# Mutations in a minibinder against a bacterial MmcQ/YjbR family protein

The target was a bacterial MmcQ/YjbR family DNA-binding protein.

Target sequence: MRRRRRITLAAVRRLALALPEAVERSHFDVPDFRVRNKIFAALPDGDRAVVVKTDPANAEALVSWDGIAFWNEWRGRWLGVRLDRVSLPVLRDLLSDAWRLVAPKKLTAVLRESGPRAPPNKRLKLAARVD

Starting binder sequence: MSEAKLEELIDLVRPELQRELEEIDDDDFEDDDAILDDLYDRARAIVEDAGDDDEDDDDEFDEDTLETLFDIVPIYYPAVRRRRRRRRRRR

Modelled complex:
Amino acid sequence: MRRRRRITLAAVRRLALALPEAVERSHFDVPDFRVRNKIFAALPDGDRAVVVKTDPANAEALVSWDGIAFWNEWRGRWLGVRLDRVSLPVLRDLLSDAWRLVAPKKLTAVLRESGPRAPPNKRLKLAARVD
Amino acid sequence: MSEAKLEELIDLVRPELQRELEEIDDDDFEDDDAILDDLYDRARAIVEDAGDDDEDDDDEFDEDTLETLFDIVPIYYPAVRRRRRRRRRRR
């Protein structure tokens, strides 16, 4: 059986830039992803991790669930995610949730995934049960 | 706020952020979040001082502009430092 591959930078870019009006910029040699000038994700450590916008309750829950795959930044406003410890569906959900947190409400209606979603920690716990 | 104006503000605070990334002493701060609070205060002061010179209305330094600018600060700086601290604790 092959090991699950580390998620590549190309995959991160593809998932982030698929979100409506997402663009990539760079500062301090760190790529970041924005919608309407609001940053929702960044790649601060090469291909090791992505950092995504989140809220403190969600960050705490994910870090408690898997403190190797996740860590929090600045009192849980940002979530660090190890690219060798999460699946593509998990990353896609994290990026989509981050985008929704910062995008204008008019633009979030374009995505129309539904009303309030279950917190990512609940969805991630369910997906990881077959681990 | 326009992308060009956001980039101008980032360039304005860049020297302070770069200096802190190279010179910070962990012992001067309670934790990484305290460092980020300090960097936030410094960056805000720099931007507010520069706002007195602008040609435009006040909206180039509104709350949305400051919020986006300060997202740069917490993304880059603490990811590197927090990861090093986590490795030490996990031994």

All structures and effects on binding described here were computational predictions, not measurements.

## 1. p.Ala79Lys + p.Arg83Glu

In binder helix 3, Ala79 rested against target Pro44, while Arg83 had no stable contact. The predicted effect was neutral, and the starting design remained the template. Lys79 only grazed target Phe28, Asp29, Val30 and Pro44, and Glu83 stayed unengaged. Binder Arg82 gained a salt bridge to target Asp45, without evident benefit.

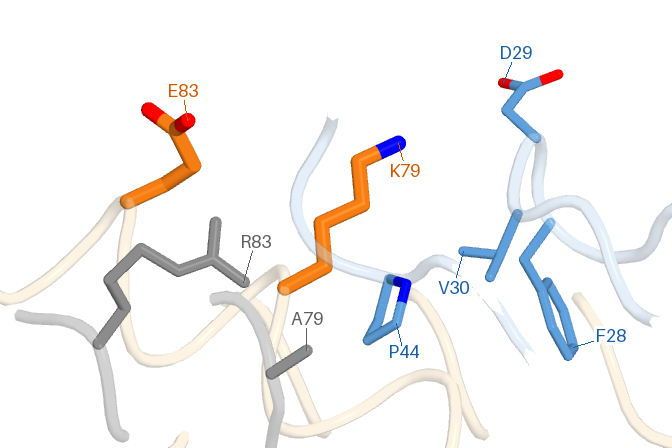
Binder p.Ala79Lys + p.Arg83Glu near target Phe28, Asp29, Val30 and Pro44, with the old binder overlaid on the new pose, old side chains gray, new ones orange and target residues blue. Throughout, dashed lines are the polar contacts of just the one model drawn; a bond that most other predictions lack is treated as absent in the text.

## 2. p.Pro78Met + p.Ala79Lys

Binder Pro78, in helix 3, only brushed target Glu73, and Ala79 lay against target Pro44. The pair had a strongly positive predicted effect and became the template. The pose shifted, and Met78 reached target Pro44, Val51 and Glu73. Lys79 met target Val30 and Pro44 and hydrogen-bonded to the Phe28 backbone. Methionine plausibly filled a partly nonpolar patch beyond proline's reach, although it was never tested alone.

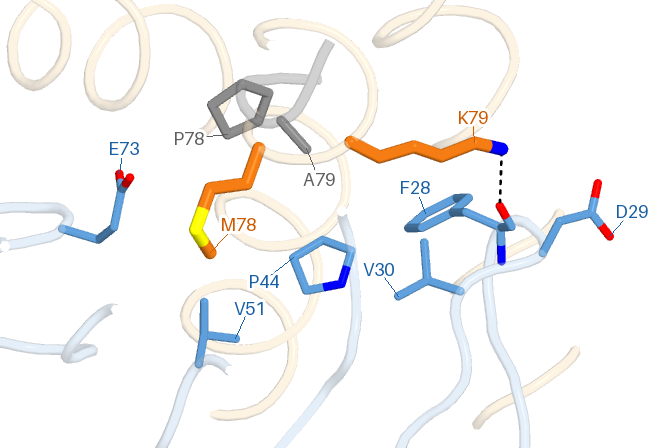
Binder p.Pro78Met + p.Ala79Lys near target Phe28, Val30, Pro44, Val51 and Glu73, with the old binder overlaid on the new pose.

## 3. p.Asp37Leu + p.Asp71Asn

Asp37, in binder helix 2, hydrogen-bonded to target Trp74 and formed a salt bridge with Arg75. Asp71, in helix 3, paired with target Lys53 and touched Trp78. The predicted effect was strongly negative, so the template was kept. Leu37 and Asn71 still touched their tryptophans, but the hydrogen bond and both salt bridges disappeared. Removing two acids facing basic target residues was the likely cost.

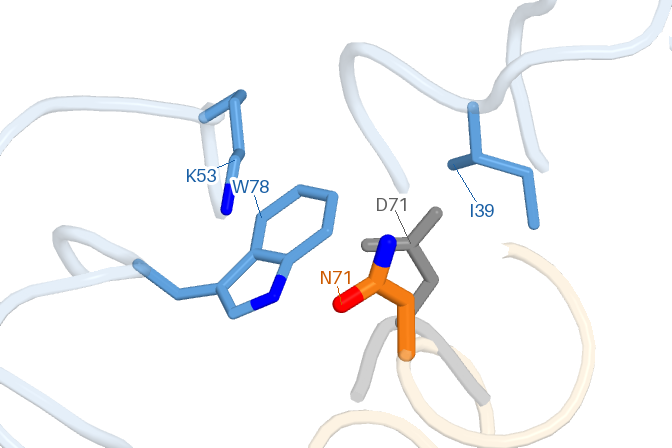
Binder p.Asp71Asn with target Ile39, Lys53 and Trp78.

## 4. p.Ile75Leu + p.Arg81Lys

Within binder helix 3, Ile75 sat among target His27, Val30, Ala42 and Trp78, and Arg81 paired with target Glu73. The predicted effect was negative, and neither mutation was retained. Lys81 kept the salt bridge, while Leu75 exchanged target Val30 for Ile39. The pocket may have suited isoleucine's branching better, but the two mutations could not be separated.

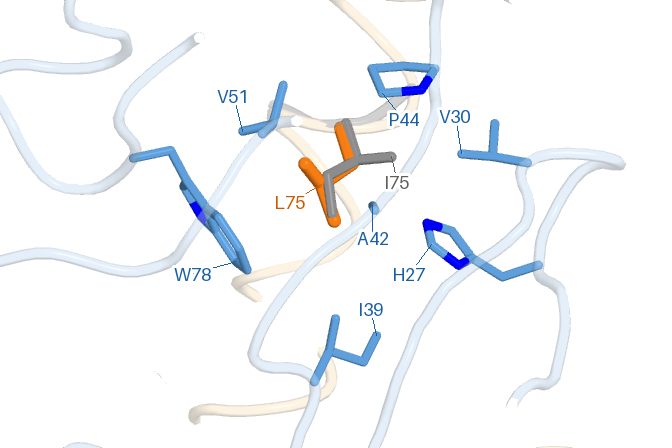
Binder p.Ile75Leu with target His27, Val30, Ile39, Ala42 and Trp78.

## 5. p.Leu6Ala + p.Ile75Val

Leu6, in binder helix 1, leaned on target Arg34, and Ile75 occupied the pocket between target His27, Val30, Ala42 and Trp78. Shortening both gave a strongly negative predicted effect, leaving the template unchanged. Ala6 had no stable contact, and Val75 met the same neighbours with one carbon fewer. Both probably buried less nonpolar surface.

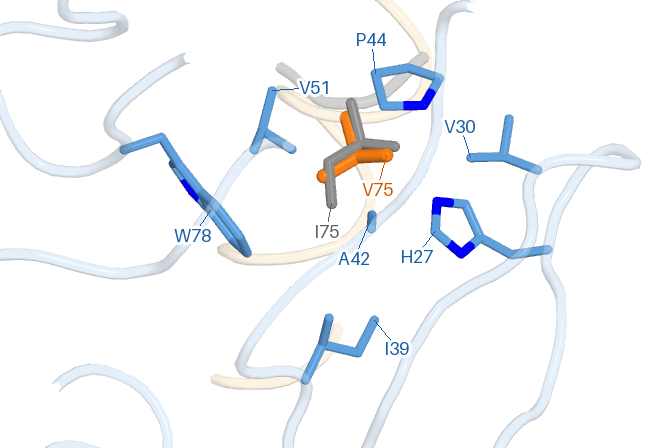
Binder p.Ile75Val with target His27, Val30, Ala42 and Trp78.

## 6. p.Asp37Val + p.Arg82Asp

Binder Asp37 bonded to target Trp74 and Arg75. Arg82, in binder helix 3, formed a salt bridge with target Asp45, though it also lay near the like-charged Arg48. The variant was dropped after a negative predicted effect. Val37 touched Trp74 without polar bonds, and Asp82 placed a negative charge beside Asp45. Lost pairing and new repulsion could each have contributed.

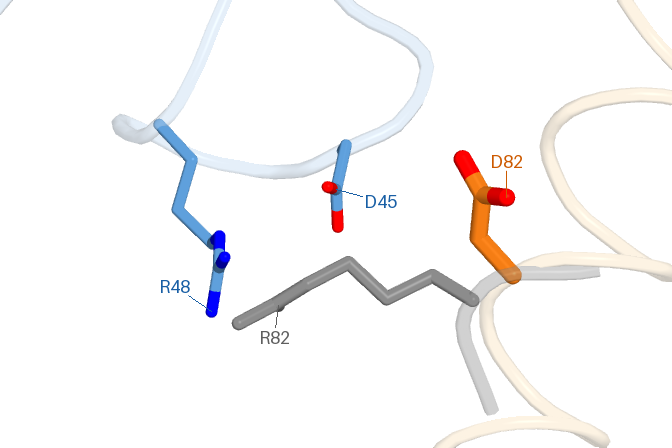
Binder p.Arg82Asp with target Asp45 and Arg48.

## 7. p.Asp37Glu

Binder Asp37, which held target Trp74 and Arg75, was lengthened by one carbon. The predicted effect was negative, and aspartate stayed. Glu37 kept the Arg75 salt bridge but not the Trp74 hydrogen bond. Binder Asp33 also lost its hydrogen bond to the target Trp74 backbone, as it had with leucine and valine at position 37. The site therefore seemed to require aspartate's geometry as well as its charge.

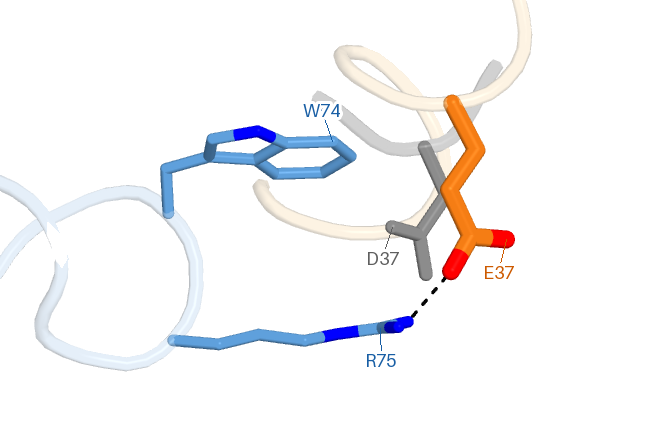
Binder p.Asp37Glu with target Trp74 and Arg75.

## 8. p.Tyr76Ala

Tyr76, in binder helix 3, lay against target Phe28. Removing its ring had an essentially neutral predicted effect, and the template stood. Ala76 still touched Phe28, and binder Lys79 gained a salt bridge to target Asp29 while a few other contacts lapsed. The ring apparently added little, or its loss was offset.

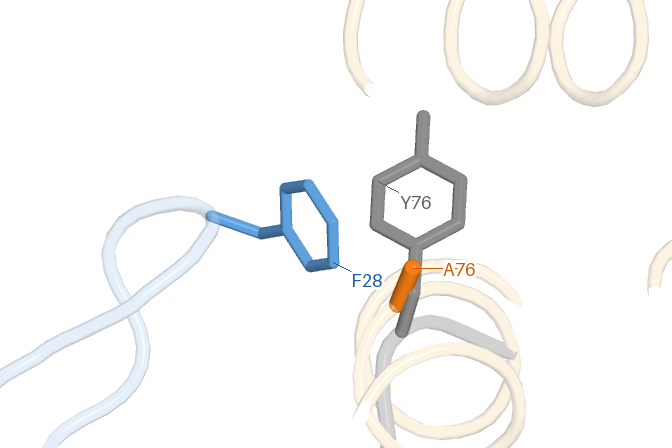
Binder p.Tyr76Ala with target Phe28.

## 9. p.Leu36Phe + p.Lys79Ile

Leu36, in binder helix 2, touched target Trp74. Binder Lys79 contacted target Val30 and Pro44 and hydrogen-bonded to the Phe28 backbone. Together the mutations had a strongly negative predicted effect and were discarded. Ile79 kept the nonpolar contacts but could not make the hydrogen bond. Phe36 still met Trp74, whereas binder Phe70 no longer did, so crowding may have added to the loss.

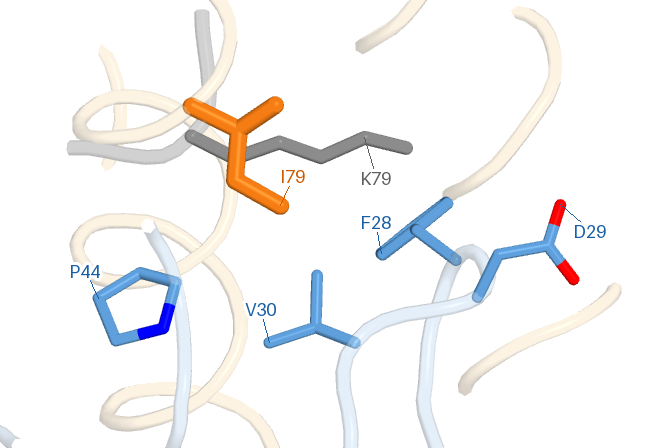
Binder p.Lys79Ile with target Phe28, Asp29, Val30 and Pro44.

## 10. p.Val13Thr + p.Tyr76Trp

Val13, in binder helix 1, skimmed target Phe28, which binder Tyr76 also touched. The predicted effect was strongly negative, and the template was unchanged. Thr13 lost its contact, and Trp76 found no partner beyond Phe28. Binder Ile10 left target His27, and binder Phe70 left target Trp74. Added bulk or polarity may have disturbed how the helices sat, but the contacts did not establish a cause.

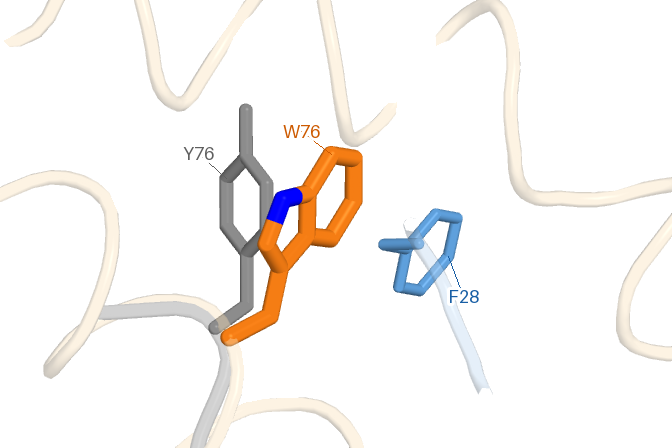
Binder p.Tyr76Trp with target Phe28.

## 11. p.Arg14Lys

Arg14, in binder helix 1, rested on target Phe28. The predicted effect of lysine was neutral, and arginine was kept. Lys14 made the same contact, suggesting that either long, basic side chain could cover the ring.

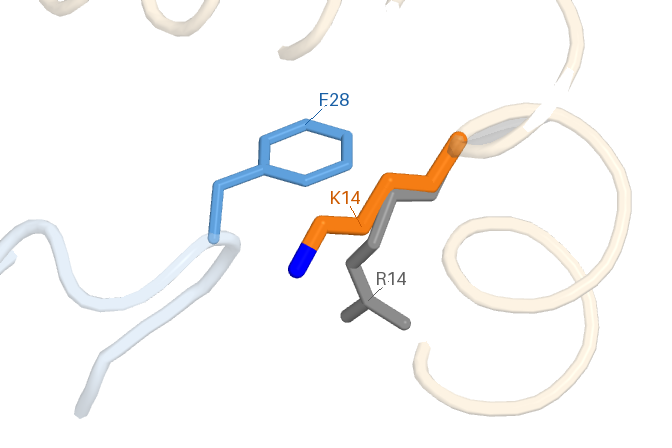
Binder p.Arg14Lys with target Phe28.

## 12. p.Met78Asn + p.Arg82Asn

Binder Met78 contacted target Pro44, Val51 and Glu73, and binder Arg82 paired with target Asp45. The two asparagines produced a strongly negative predicted effect and were not carried forward. Asn78 kept Pro44 and hydrogen-bonded to Glu73 but lost Val51, while Asn82 touched Asp45 without a salt bridge. The new hydrogen bond apparently could not replace the lost nonpolar contact and charge pairing.

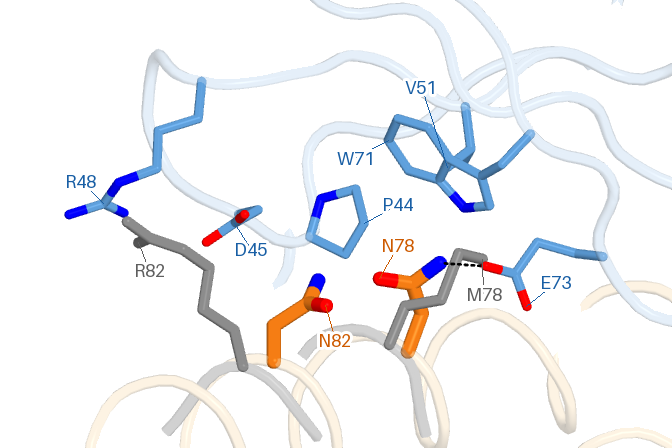
Binder p.Met78Asn + p.Arg82Asn with target Pro44, Asp45, Arg48, Val51 and Glu73.

## 13. p.Phe70Tyr

Phe70, in binder helix 3, lay against target Trp74 and Arg77 and made a backbone hydrogen bond with Trp78. Adding a hydroxyl had a positive predicted effect, and this variant became the template. Tyr70 kept the Trp74 and Arg77 contacts but showed no hydrogen bond. Binder Asp33 gained a salt bridge to target Arg75, and binder Glu67 switched from target Lys38 to Arg77. The benefit may thus have been indirect.

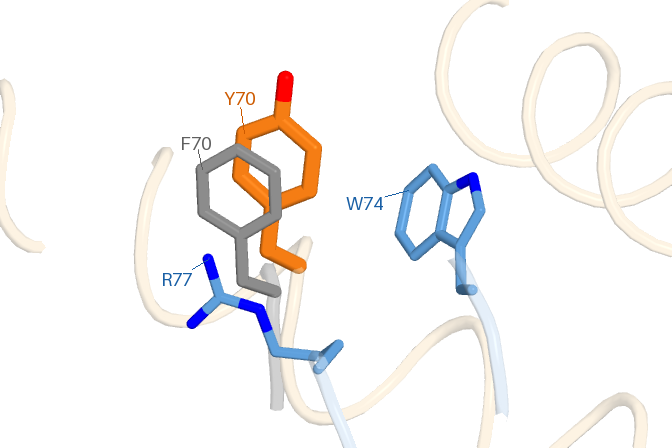
Binder p.Phe70Tyr with target Trp74 and Arg77.

## 14. p.Ala34Glu + p.Tyr76Ala

Ala34, in binder helix 2, had no stable target contact, and binder Tyr76 touched target Phe28. The predicted effect was negative, so both mutations were set aside. Glu34 found no partner and Ala76 still met Phe28, but binder Asp71 lost bonds to target Arg77 and Trp78. The neutral result for p.Tyr76Ala in round 8 cast suspicion on Glu34, although the template had since changed.

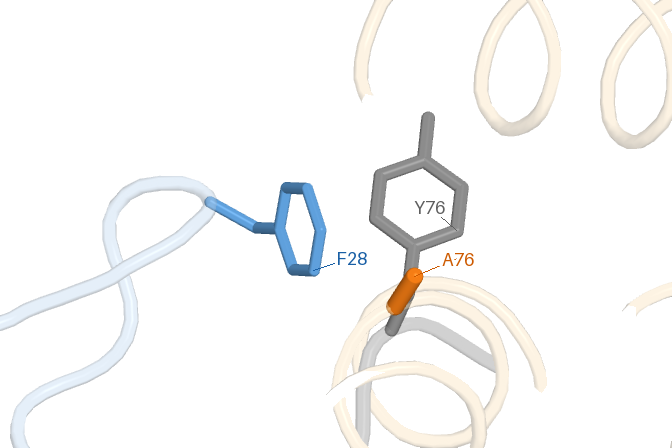
Binder p.Tyr76Ala with target Phe28.

## 15. p.Glu3Asp

Glu3, in binder helix 1, formed a salt bridge with target Arg25. Shortening it gave a negative predicted effect, and glutamate was retained. Asp3 hydrogen-bonded to target Asn37 instead, probably because Arg25 was out of reach. More distant salt bridges to target Arg75 and Arg77 also disappeared.

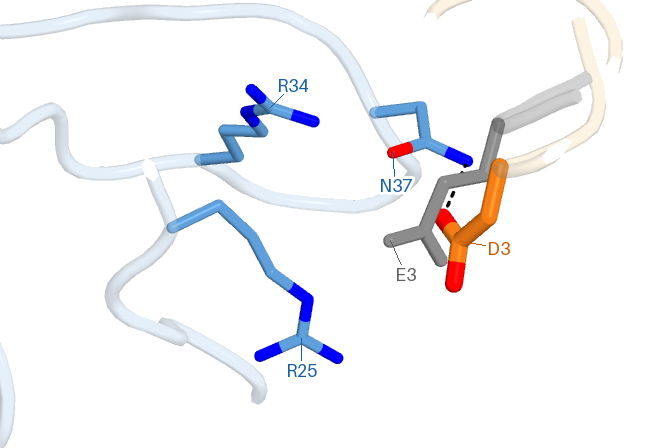
Binder p.Glu3Asp with target Arg25, Arg34 and Asn37.

## 16. p.Leu6Phe + p.Glu7Tyr

In this template, binder Leu6 only grazed target Arg34 and Asn37, while its helix 1 neighbour Glu7 paired with target Arg34. The predicted effect was positive, and the pair entered the template. Phe6 nestled against target His27, Arg34 and Ile39. Tyr7 hydrogen-bonded to target Arg34 and the Ser26 backbone. Broader packing and these bonds together seemed to outweigh the lost salt bridge.

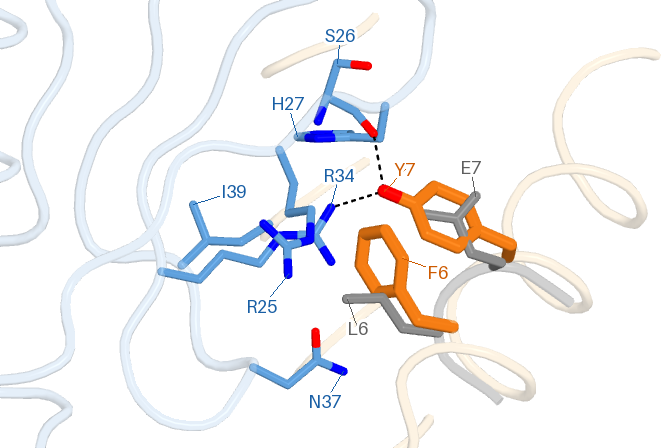
Binder p.Leu6Phe + p.Glu7Tyr with target Ser26, His27, Arg34, Asn37 and Ile39.

## 17. p.Met1Arg

Met1, in the binder's N-terminal loop, made a backbone hydrogen bond with target Asn37. The predicted effect was neutral, and the template stood. Arg1 lost that bond and lay against the like-charged target Lys38. A probably mobile chain end may have absorbed the change.

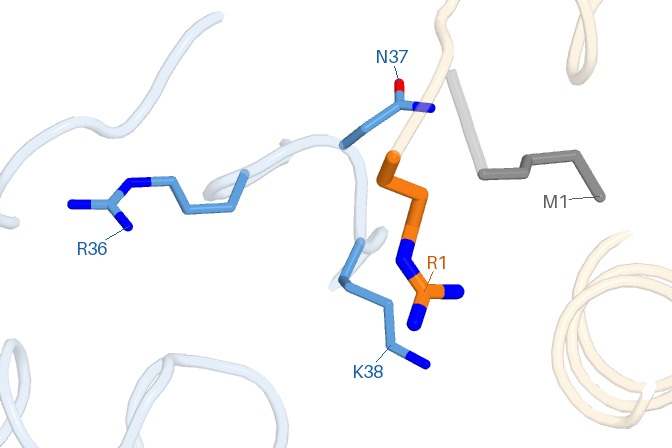
Binder p.Met1Arg with target Arg36, Asn37 and Lys38.

## 18. p.Glu3His + p.Ile75Lys

Binder Glu3 paired with target Arg25, and binder Ile75 filled the pocket lined by target His27, Val30, Ala42 and Trp78. The predicted effect was strongly negative, and the variant was rejected. Its position on the target was too uncertain to assign contacts. Introducing a charge into a largely nonpolar pocket was a likely cause, along with removing the acid that faced Arg25.

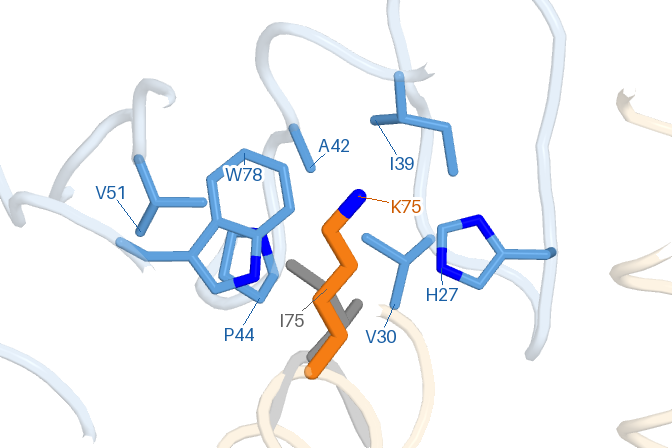
Binder p.Ile75Lys with target His27, Val30, Ala42 and Trp78, the variant being overlaid on the earlier design's pose.

## 19. p.Arg14Lys

Binder Arg14 still rested on target Phe28 in the current template. Its replacement had a neutral predicted effect and was not adopted. Lys14 preserved the contact, and binder Lys79 also came to touch Phe28. As in round 11, the two basic residues appeared interchangeable.

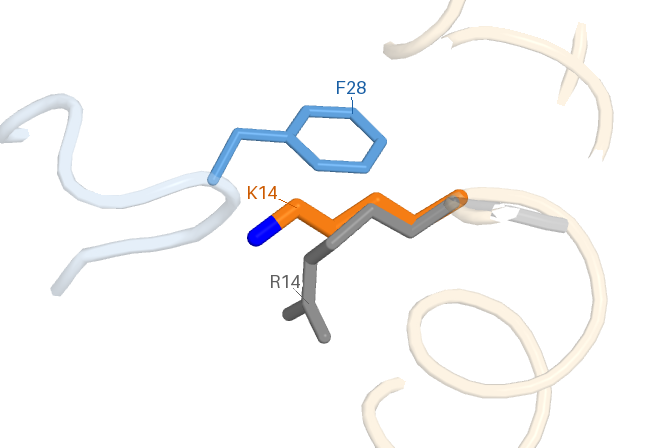
Binder p.Arg14Lys with target Phe28.

## The resulting design

The best design was the template from round 16, carrying p.Leu6Phe + p.Glu7Tyr + p.Phe70Tyr + p.Pro78Met + p.Ala79Lys. Its predicted binding was far better than that of the starting design, and its interface was modelled with confidence.

Final binder sequence: MSEAKFYELIDLVRPELQRELEEIDDDDFEDDDAILDDLYDRARAIVEDAGDDDEDDDDEFDEDTLETLYDIVPIYYMKVRRRRRRRRRRR

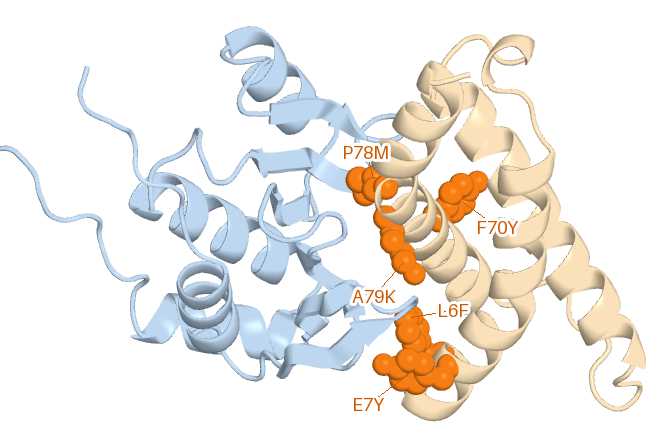
The whole final complex, with the target pale blue, the binder pale orange and side chains that differ from the start shown as orange spheres.

## What the predictions favored

The predictions favored a nonpolar centre on binder helix 3. Ile75 suited the pocket formed by target His27, Val30, Ala42 and Trp78, and the long, flexible Met78 spanned target Pro44, Val51, Trp71, Glu73 and Trp78. Binder Lys79 combined nonpolar contact with a hydrogen bond to the target Phe28 backbone. Aromatic binder residues were favored on either side, with Phe6 and Tyr7 near target His27 and Arg34, and Tyr70 against target Trp74 and Arg77.

Around this centre, the predictions favored matched charges of the proper length. Binder Glu3 reached target Arg25, binder Asp37 held target Trp74 and Arg75, and binder Asp71 paired with target Lys53 and Arg77. Basic binder residues at 81 and 82 met target Glu73 and Asp45. Binder positions 1 and 14 tolerated the substitutions tried, as did position 76 when alanine was introduced alone.

The clearest changes to avoid were swapping aspartate and glutamate at binder positions 3 and 37, since each was tested singly. Paired mutations also argued, less directly, against replacing Ile75, placing a short polar residue at 78, removing the charge at 71, 79 or 82, shrinking position 6, or enlarging positions 36 and 76.